Mutating a nanobody against a Stage 0 sporulation protein A homolog

The starting design is a nanobody that sets all three CDR loops against its target, the Stage 0 sporulation protein A homolog from a Clostridiaceae bacterium. All structures here are predicted, and every change in binding is a computer model's judgment of them, with nothing measured.

Target sequence: MRYVVVDDEPKIRQGLAAFLTNRKDCEEVASFGTASAAYEYLSNQPVDVLLTDIRMPGLSGLELIERLRTNYPDLDIIIISGYGEFGYAQKALELGVRQYLTKPTDLIKLTRVLDDLASEHMESPLPEDLMIRNVISFMEHNLDRDIRLSHLADIGFVTPNYLCRRFKELTNSSPMEYLTRLRLEKAKNLLQDPSYSVEVIAQKAGYNSRRSFSRAFNREYGLSPQDFRNKNNQE

Starting nanobody: QVQLVESGGALVQPGGSLRLSCAASGFTIETNAMRWYRQAPGKEREWVAGMLSATGITSYEDSVKGRFTISRDDARNTVYLQMNSLKPEDTAVYYCNVRRGRQYWGQGTQVTVSS

Co-folded model of the target and the binder:
């Protein structure tokens, strides 16, 4: 796994980096004294786990996480914070952090959290390639939005051509074909809830019109969205 | 493989109480942040309560503070939501959630508060 540590206190930062470097699962550790430097690195390098403090000069750890969540909604984040910072727990939970640990760092608890992360990474049904996982994660959280191949390539830190080739190697699909399948699977699940109109489902699945949605759905599943709903309602 | 199974949803009168359970498998709740969400028909899913299990820190959405309590039983690998002083606006499907890279959700349990 590739780690980033962010803490403005050099001894804490260096101690965490050394601890992480000694882990069997460690491929790389990068450490930063500011959230701004960490953000720049994370915008240019794929990372498995971010360990960050909250209170730092300039950009806070919570602001760092909030910015990262736009493009990396599934990045595993561990907060390591002082006792007087417990008031941040609600925001941390809303931003989807994996865990919140207090200083001084309990290395036994940190080890348990990291071992759990490492075992999940090995047993994940997603491709082991971190670039592909980040692209899929972004797709899954933004299905209702306009998604461009160029932006997916930026998420993966690669060219569009490289993304298409690598994505096909690992998933047997182009990025845009994979996205279409995700959208139609979401639509299929929403059709089971009669409170959603087919038009609303089309919008939530990222289609501009009911017609384009119905065409794509029929192509994938062999029947219209309305027919799919009617079949399910007959029980 | 990660599974979350909610239970305990029921029809209750306003002012009543209910306890929801979320049985987890495929991971230990002790090393994970555990969350409860709810979704009323046709609305977006909203966060209700959460627990940062390693430290035991809990947090609640403002409309449920003082009425709802999140707790856990590590031996049973189960998270609870105790809901007191229930109101009609608490009517929703309640979901248990964990983030382990991607998010995992249970099937939900229906809570209906009706006069």
């Amino acid at each position: 796994m590739r780690y980033v540590v962010v803490d403005d206190e050099p001894k804490i930062r260096q101690g965490l980096a050394a601890f992480l470097t000694n882990r069997k699962d460690c491929e790389e550790v990068a450490s930063f004294g500011t959230a701004s430097a960490a953000y720049e690195y994370l915008s240019n390098q794929p990372v498995d786990v971010l360990l960050t403090d909250i209170r730092m000069p300039g950009l806070s750890g919570l602001e760092l996480i909030e910015r990262l969540r736009t493009n990396y909604p599934d990045l595993d984040i561990i907060i390591i914070s002082g006792y007087g910072e417990f008031g941040y727990a609600q925001k941390a939970l809303e931003l989807g952090v994996r865990q919140y640990l207090t200083k001084p760092t309990d290395l036994i608890k940190l080890t348990r959290v990291l071992d759990d992360l490492a075992s999940e990474h090995m047993e994940s049904p997603l491709p082991e390639d971190l670039m592909i996982r980040n692209v899929i994660s972004f797709m899954e959280h933004n299905l209702d939005r306009d998604i461009r191949l160029s932006h997916l390539a930026d998420i993966g830190f690669v060219t569009p051509n490289y993304l298409c080739r690598r994505f096909k190697e690992l998933t047997n699909s182009s990025p845009m074909e994979y996205l279409t399948r995700l959208r139609l699977e979401k639509a299929k699940n929403l059709l089971q809830d009669p409170s959603y109109s087919v038009e609303v489902i089309a919008q939530k699945a990222g289609y501009n019109s009911r017609r384009s949605f119905s065409r794509a759905f029929n192509r994938e599943y062999g029947l219209s969205p309305q027919d799919f709903r009617n079949k399910n309602n007959q029980e | 493989q990660v599974q979350l199974v909610e239970s305990g949803g029921a029809l209750v009168q306003p002012g009543g109480s209910l306890r929801l359970s979320c049985a987890a498998s495929g991971f230990t709740i002790e090393t994970n942040a555990m969350r409860w969400y709810r979704q009323a028909p046709g609305k977006e899913r909203e966060w209700v309560a959460g627990m940062l299990s390693a430290t035991g820190i809990t947090s609640y959405e403002d409309s449920v503070k003082g009425r709802f309590t999140i707790s856990r039983d590590d031996a049973r690998n189960t998270v609870y939501l105790q809901m007191n002083s229930l109101k009609p606006e608490d009517t929703a499907v309640y979901y248990c959630n964990v983030r382990r890279g991607r998010q995992y959700w249970g099937q939900g349990t229906q809570v209906t508060v009706s006069s």

Numbering runs sequentially along each chain, with no antibody scheme. CDR1 meets the target helix bearing Arg112 and Asp116, while binder Ala33 pairs backbones with target Arg98. CDR2 covers a largely hydrophobic patch around target Leu93 and Tyr100. The arginine-rich CDR3 reaches toward target Asp74, Asp76 and Glu120. Each candidate is compared with the parent sequence, meaning the best design so far.

What does Gly101→Asp do in CDR3? It is predicted to be damaging. The glycine backbone hydrogen-bonds to target Asp76, whereas the mutant cannot be placed reliably. Repulsion from nearby acidic residues is a plausible cause.

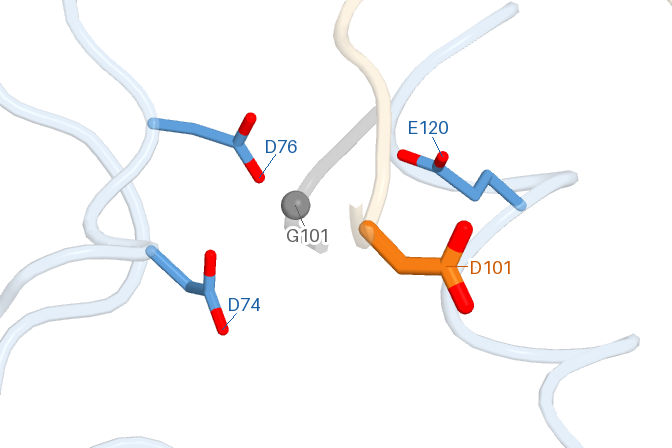
Gly101→Asp near target Asp74, Asp76 and Glu120, with the old side chain gray, the new one orange and target residues blue. Each close-up shows one of several predicted models, with close polar atoms joined by dashes; the text counts only contacts that most of the models share.

How does Ala54→Leu fare in CDR2? It comes out ahead in the prediction and joins the parent sequence. Both residues rest against target Gln99, but leucine trades a backbone hydrogen bond to target Lys109 for packing against it. The lysine's long hydrocarbon stem probably suits a larger nonpolar neighbor.

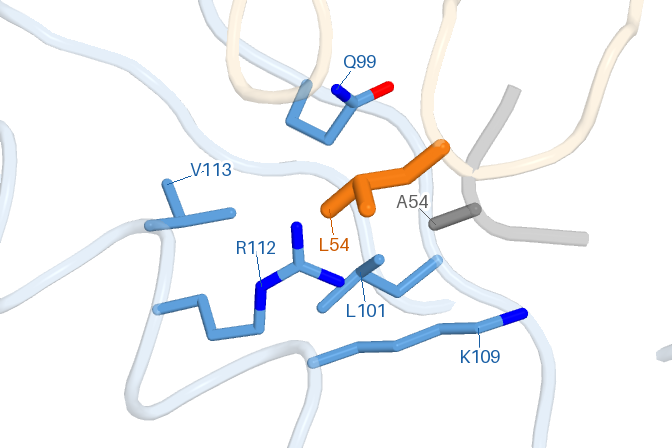
Ala54→Leu beside target Gln99, Leu101 and Lys109.

What happens with Ala33→Asp in CDR1? Predicted binding is far weaker. Alanine shares a backbone hydrogen bond with target Arg98, and with aspartate no dependable complex emerges. Such a close approach to the target strand may leave little room for bulk or charge.

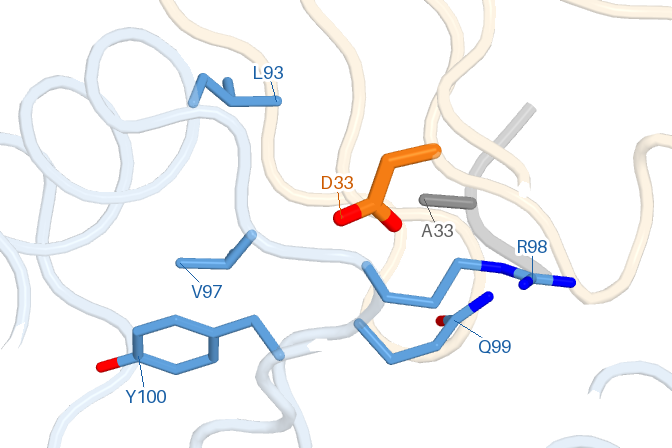
Ala33→Asp near target Leu93, Val97 and Arg98.

What about Thr31→Tyr + Ser53→Leu + Arg102→Lys, one mutation per loop? The set is predicted to be tolerated, with no real gain, so the parent sequence stays. Tyr31 adds packing with target Val113 but lacks threonine's hydrogen bond to target Asp116, and binder Glu30 loses its salt bridge to target Arg112. Positions 53 and 102 only graze the target, before and after.

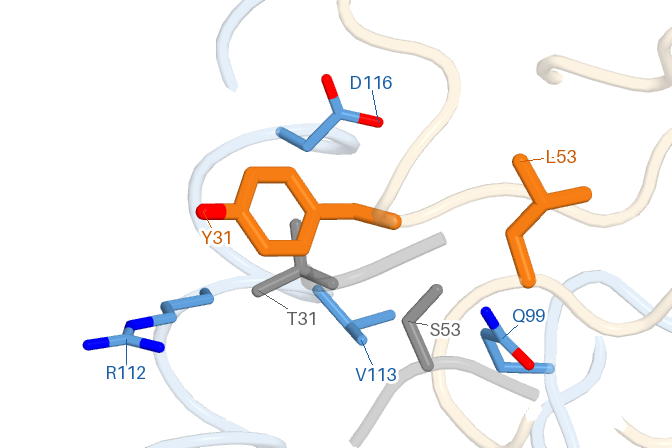
Thr31→Tyr and Ser53→Leu with target Gln99, Arg112, Val113 and Asp116.

What follows from Leu52→Phe in CDR2? This candidate is far superior by the score and becomes the parent sequence. Leucine touches target Leu93, Gln99 and Tyr100; phenylalanine keeps these and adds Ala92, Val97 and Arg98. Binder Thr55 also gains a hydrogen bond to the backbone of target Tyr100. The broad ring appears to fill the space between helix and strand more completely.

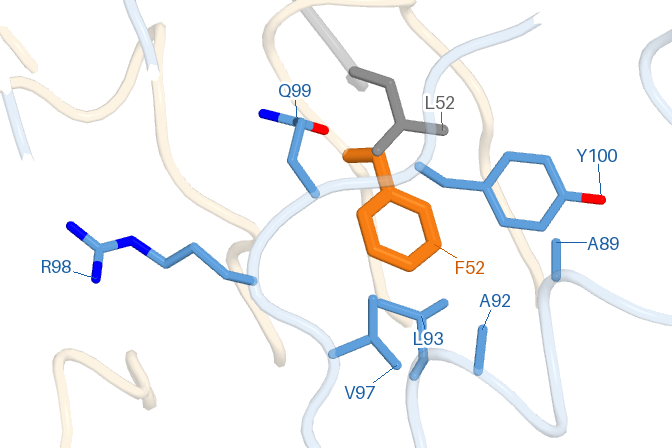
Leu52→Phe among target Ala92, Leu93, Val97 and Tyr100.

How does Gly50→Asp + Phe52→Gln + Ser59→Leu compare? It comes out far behind in the prediction. Gln52 hydrogen-bonds to the backbone of target Tyr100 but gives up most of the ring's packing. Asp50 brings a charge against target Leu93, Leu59 loses serine's contact with target Gln90, and the backbone pairing of binder Ala33 disappears. Polar groups probably suit this patch poorly, though no single mutation can be blamed.

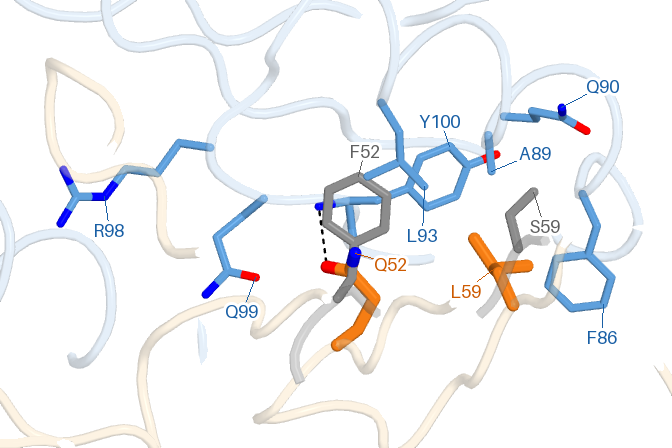
Phe52→Gln and Ser59→Leu with target Ala89, Gln90, Leu93 and Tyr100.

And Phe52→Leu + Leu54→Asn + Thr55→Val, all in CDR2? Together they are predicted to be very damaging. Leu52 loses touch with target Ala92, Val97 and Arg98, Asn54 exchanges packing against target Lys109 for a backbone hydrogen bond, and Val55 lacks the hydroxyl that bonds to target Tyr100. Undoing the earlier gain at position 52 likely explains much of the drop.

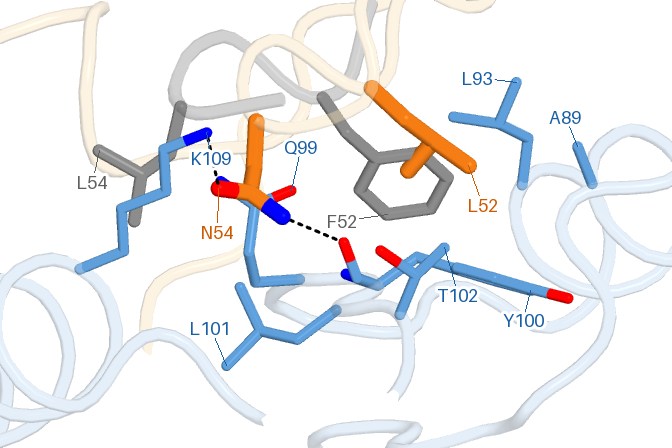
Phe52→Leu and Leu54→Asn with target Leu93, Gln99, Tyr100 and Lys109.

What does one added methyl group, Gly50→Ala, do? Predicted binding is weaker. Alanine presses against target Leu93, which glycine hardly reaches, but binder Arg35 stops packing there and binder Ser59 loses target Ala89. The methyl may displace its neighbors.

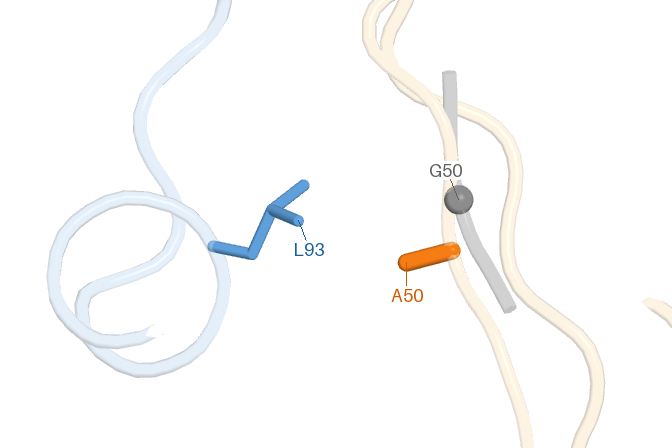
Gly50→Ala next to target Leu93.

Where does Thr31→Tyr + Phe52→Leu + Leu54→Ala land? It is far inferior by the score. In the parent sequence, these positions engage target Asp116, the Leu93 patch and Lys109, respectively. The new complex is too uncertain for its contacts to be read, but reversing two favorable mutations is a likely cause.

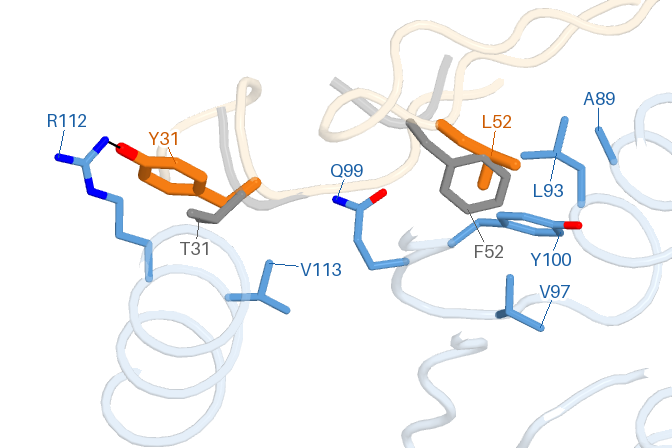
Phe52→Leu and Thr31→Tyr with target Leu93, Tyr100, Arg112 and Val113.

What comes of Thr31→Tyr + Phe52→Leu + Thr55→Glu? Predicted binding is much weaker. Glu55 gains a salt bridge to target Lys109 and hydrogen bonds to target Thr102, replacing threonine's bond to target Tyr100. However, Leu52 covers less than the ring does, and Tyr31 drops the hydrogen bond to target Asp116. The new polar contacts apparently cannot offset the losses.

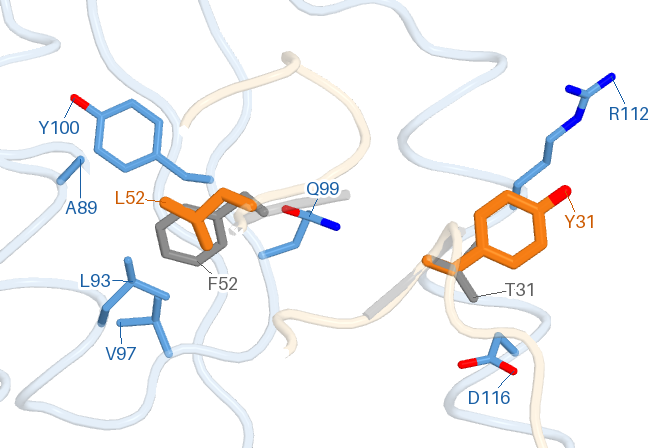
Phe52→Leu and Thr31→Tyr with target Leu93, Tyr100, Arg112 and Asp116.

How does Met51→Val + Phe52→Leu + Arg99→Ala turn out? It falls far behind in the prediction. Position 51 only brushes target Leu93 either way. Ala99 still touches target Gly96 but loses arginine's hydrogen bonds and its salt bridge to target Asp74. Packing at binder position 52 shrinks again, which could by itself account for a large loss.

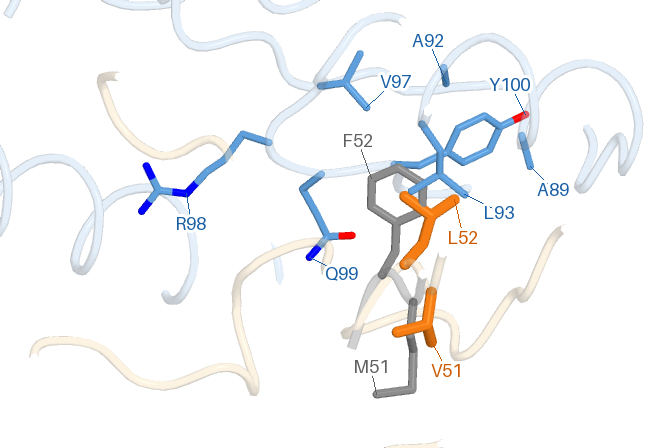
Phe52→Leu and Met51→Val with target Ala92, Leu93, Val97 and Tyr100.

What is the effect of Gly101→Tyr? The candidate is inferior by the score. Glycine makes only glancing contact in this parent sequence, while tyrosine lies against target Glu120, Leu126 and Arg133 and bonds to Glu120 through its backbone. These added contacts do not explain the decline.

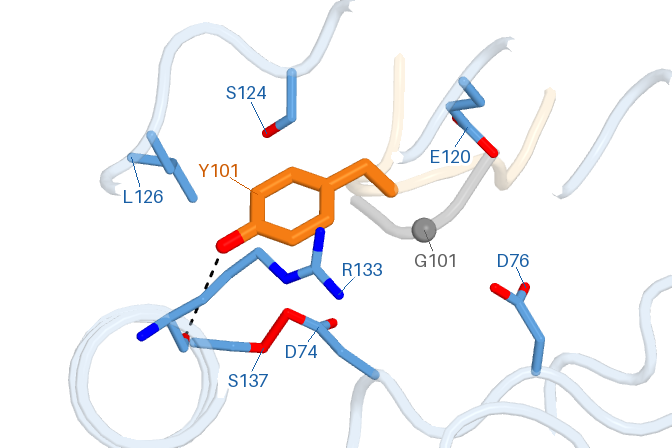
Gly101→Tyr near target Glu120, Leu126 and Arg133.

What about Ser53→Val + Ser59→Ala + Gly101→Arg? The combination is predicted to be advantageous, and all three enter the parent sequence. Val53 stays at the fringe, and Ala59 keeps serine's contacts with target Ala89 and Gln90. Arg101 reaches target Leu126 and hydrogen-bonds with target Glu120, His121 and Ser124, although binder Arg99 loses its salt bridge. A long, positive side chain plausibly suits this acidic neighborhood, but its share of the gain is not isolated.

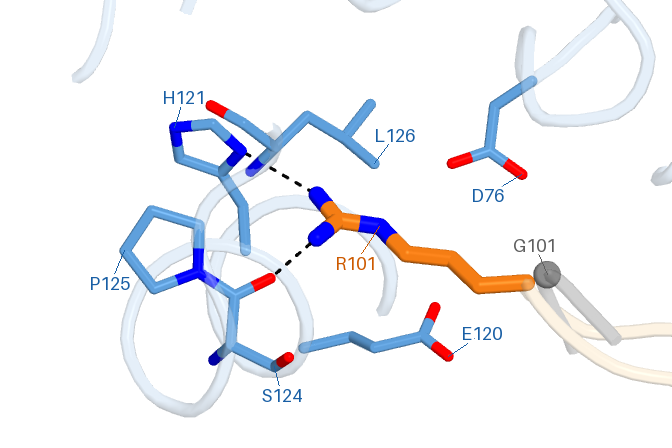
Gly101→Arg, with the old binder overlaid on the new pose, near target Glu120, His121, Ser124 and Leu126.

How does Ala33→Trp + Ala59→Ser + Arg101→Gly perform? It is predicted to be severely damaging, and no trustworthy placement is found. The arginine that reaches target His121 is gone, and tryptophan may obstruct the backbone pairing with target Arg98. Crowding would also fit the Ala33→Asp result, though the effects here cannot be separated.

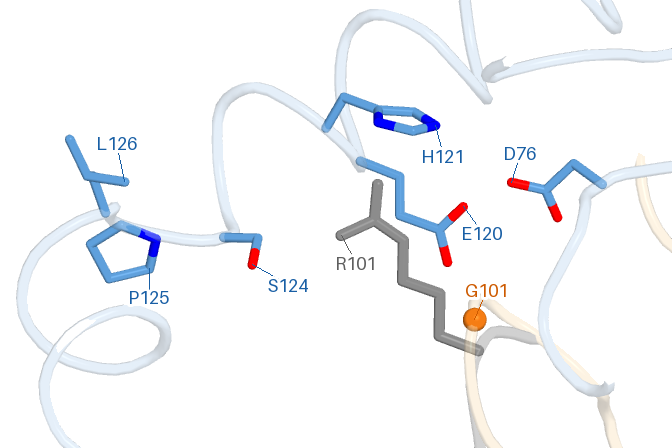
Arg101→Gly near target Glu120, His121, Ser124 and Leu126.

What changes with Arg100→Tyr in CDR3? Predicted binding is about level, and the parent sequence is kept. Tyrosine still touches target Glu120 but forfeits the salt bridges to it and to target Asp116. It also removes a positive charge close to target Arg98, so loss and relief may cancel.

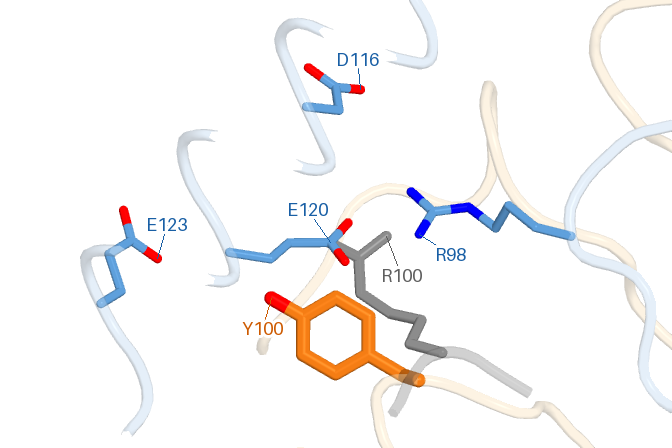
Arg100→Tyr near target Arg98, Asp116 and Glu120.

And what does Arg99→Tyr do? It is predicted to be tolerated, making little difference, and is not carried forward. Tyrosine preserves the hydrogen bond to the backbone of target Pro73 and the contact with target Gly96. It also rests against target Arg69 without arginine's like charge, yet brings no clear benefit.

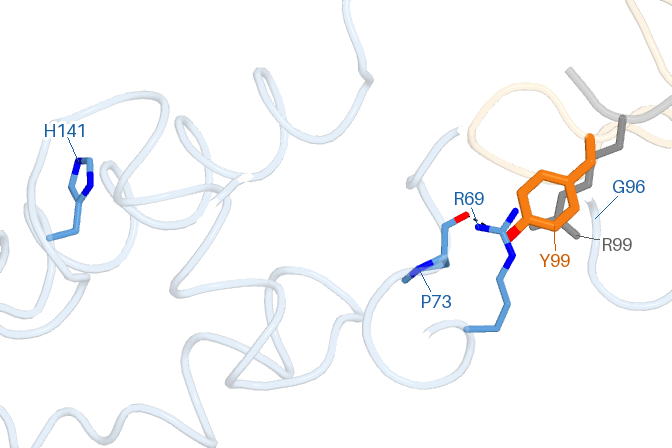
Arg99→Tyr near target Arg69, Pro73 and Gly96.

The best design overall carries Leu52→Phe + Ser53→Val + Ala54→Leu + Ser59→Ala + Gly101→Arg. Its predicted binding is far stronger than that of the starting design, and its interface is modelled with confidence.

Final nanobody: QVQLVESGGALVQPGGSLRLSCAASGFTIETNAMRWYRQAPGKEREWVAGMFVLTGITAYEDSVKGRFTISRDDARNTVYLQMNSLKPEDTAVYYCNVRRRRQYWGQGTQVTVSS

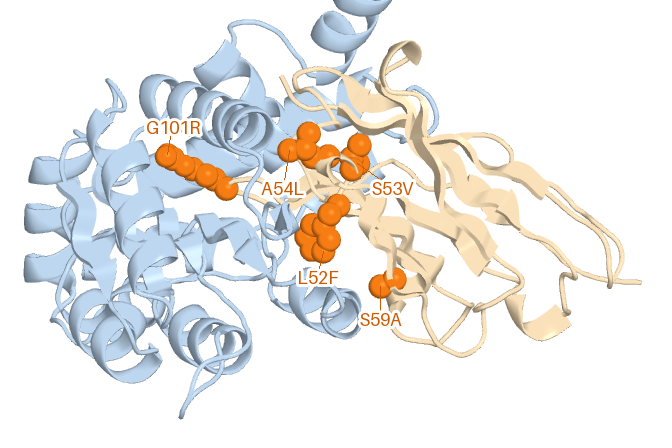
The whole final complex, with the target pale blue, the binder pale orange and side chains that differ from the start as orange spheres.

Against this target, the predictions favor hydrophobic packing from CDR2 above all. The clearest gains come from an aromatic Phe52 between the target's Leu93 helix and Tyr100 strand, and a nonpolar Leu54 against target Gln99 and Lys109. In CDR1, they favor a small Ala33 at the backbone pairing, while binder Thr31 and Asn32 supply hydrogen bonds to target Asp116. In CDR3, a positive Arg101 is favored in the company of Val53 and Ala59, and binder positions 99 and 100 each accept arginine or tyrosine.

The predictions argue against leucine or polar replacements for the binder's Phe52, charge and probably bulk at position 33, enlarging Gly50, and aspartate or tyrosine at position 101. Extra contacts do not guarantee better predicted binding, and none tried here makes up for losing the ring at position 52.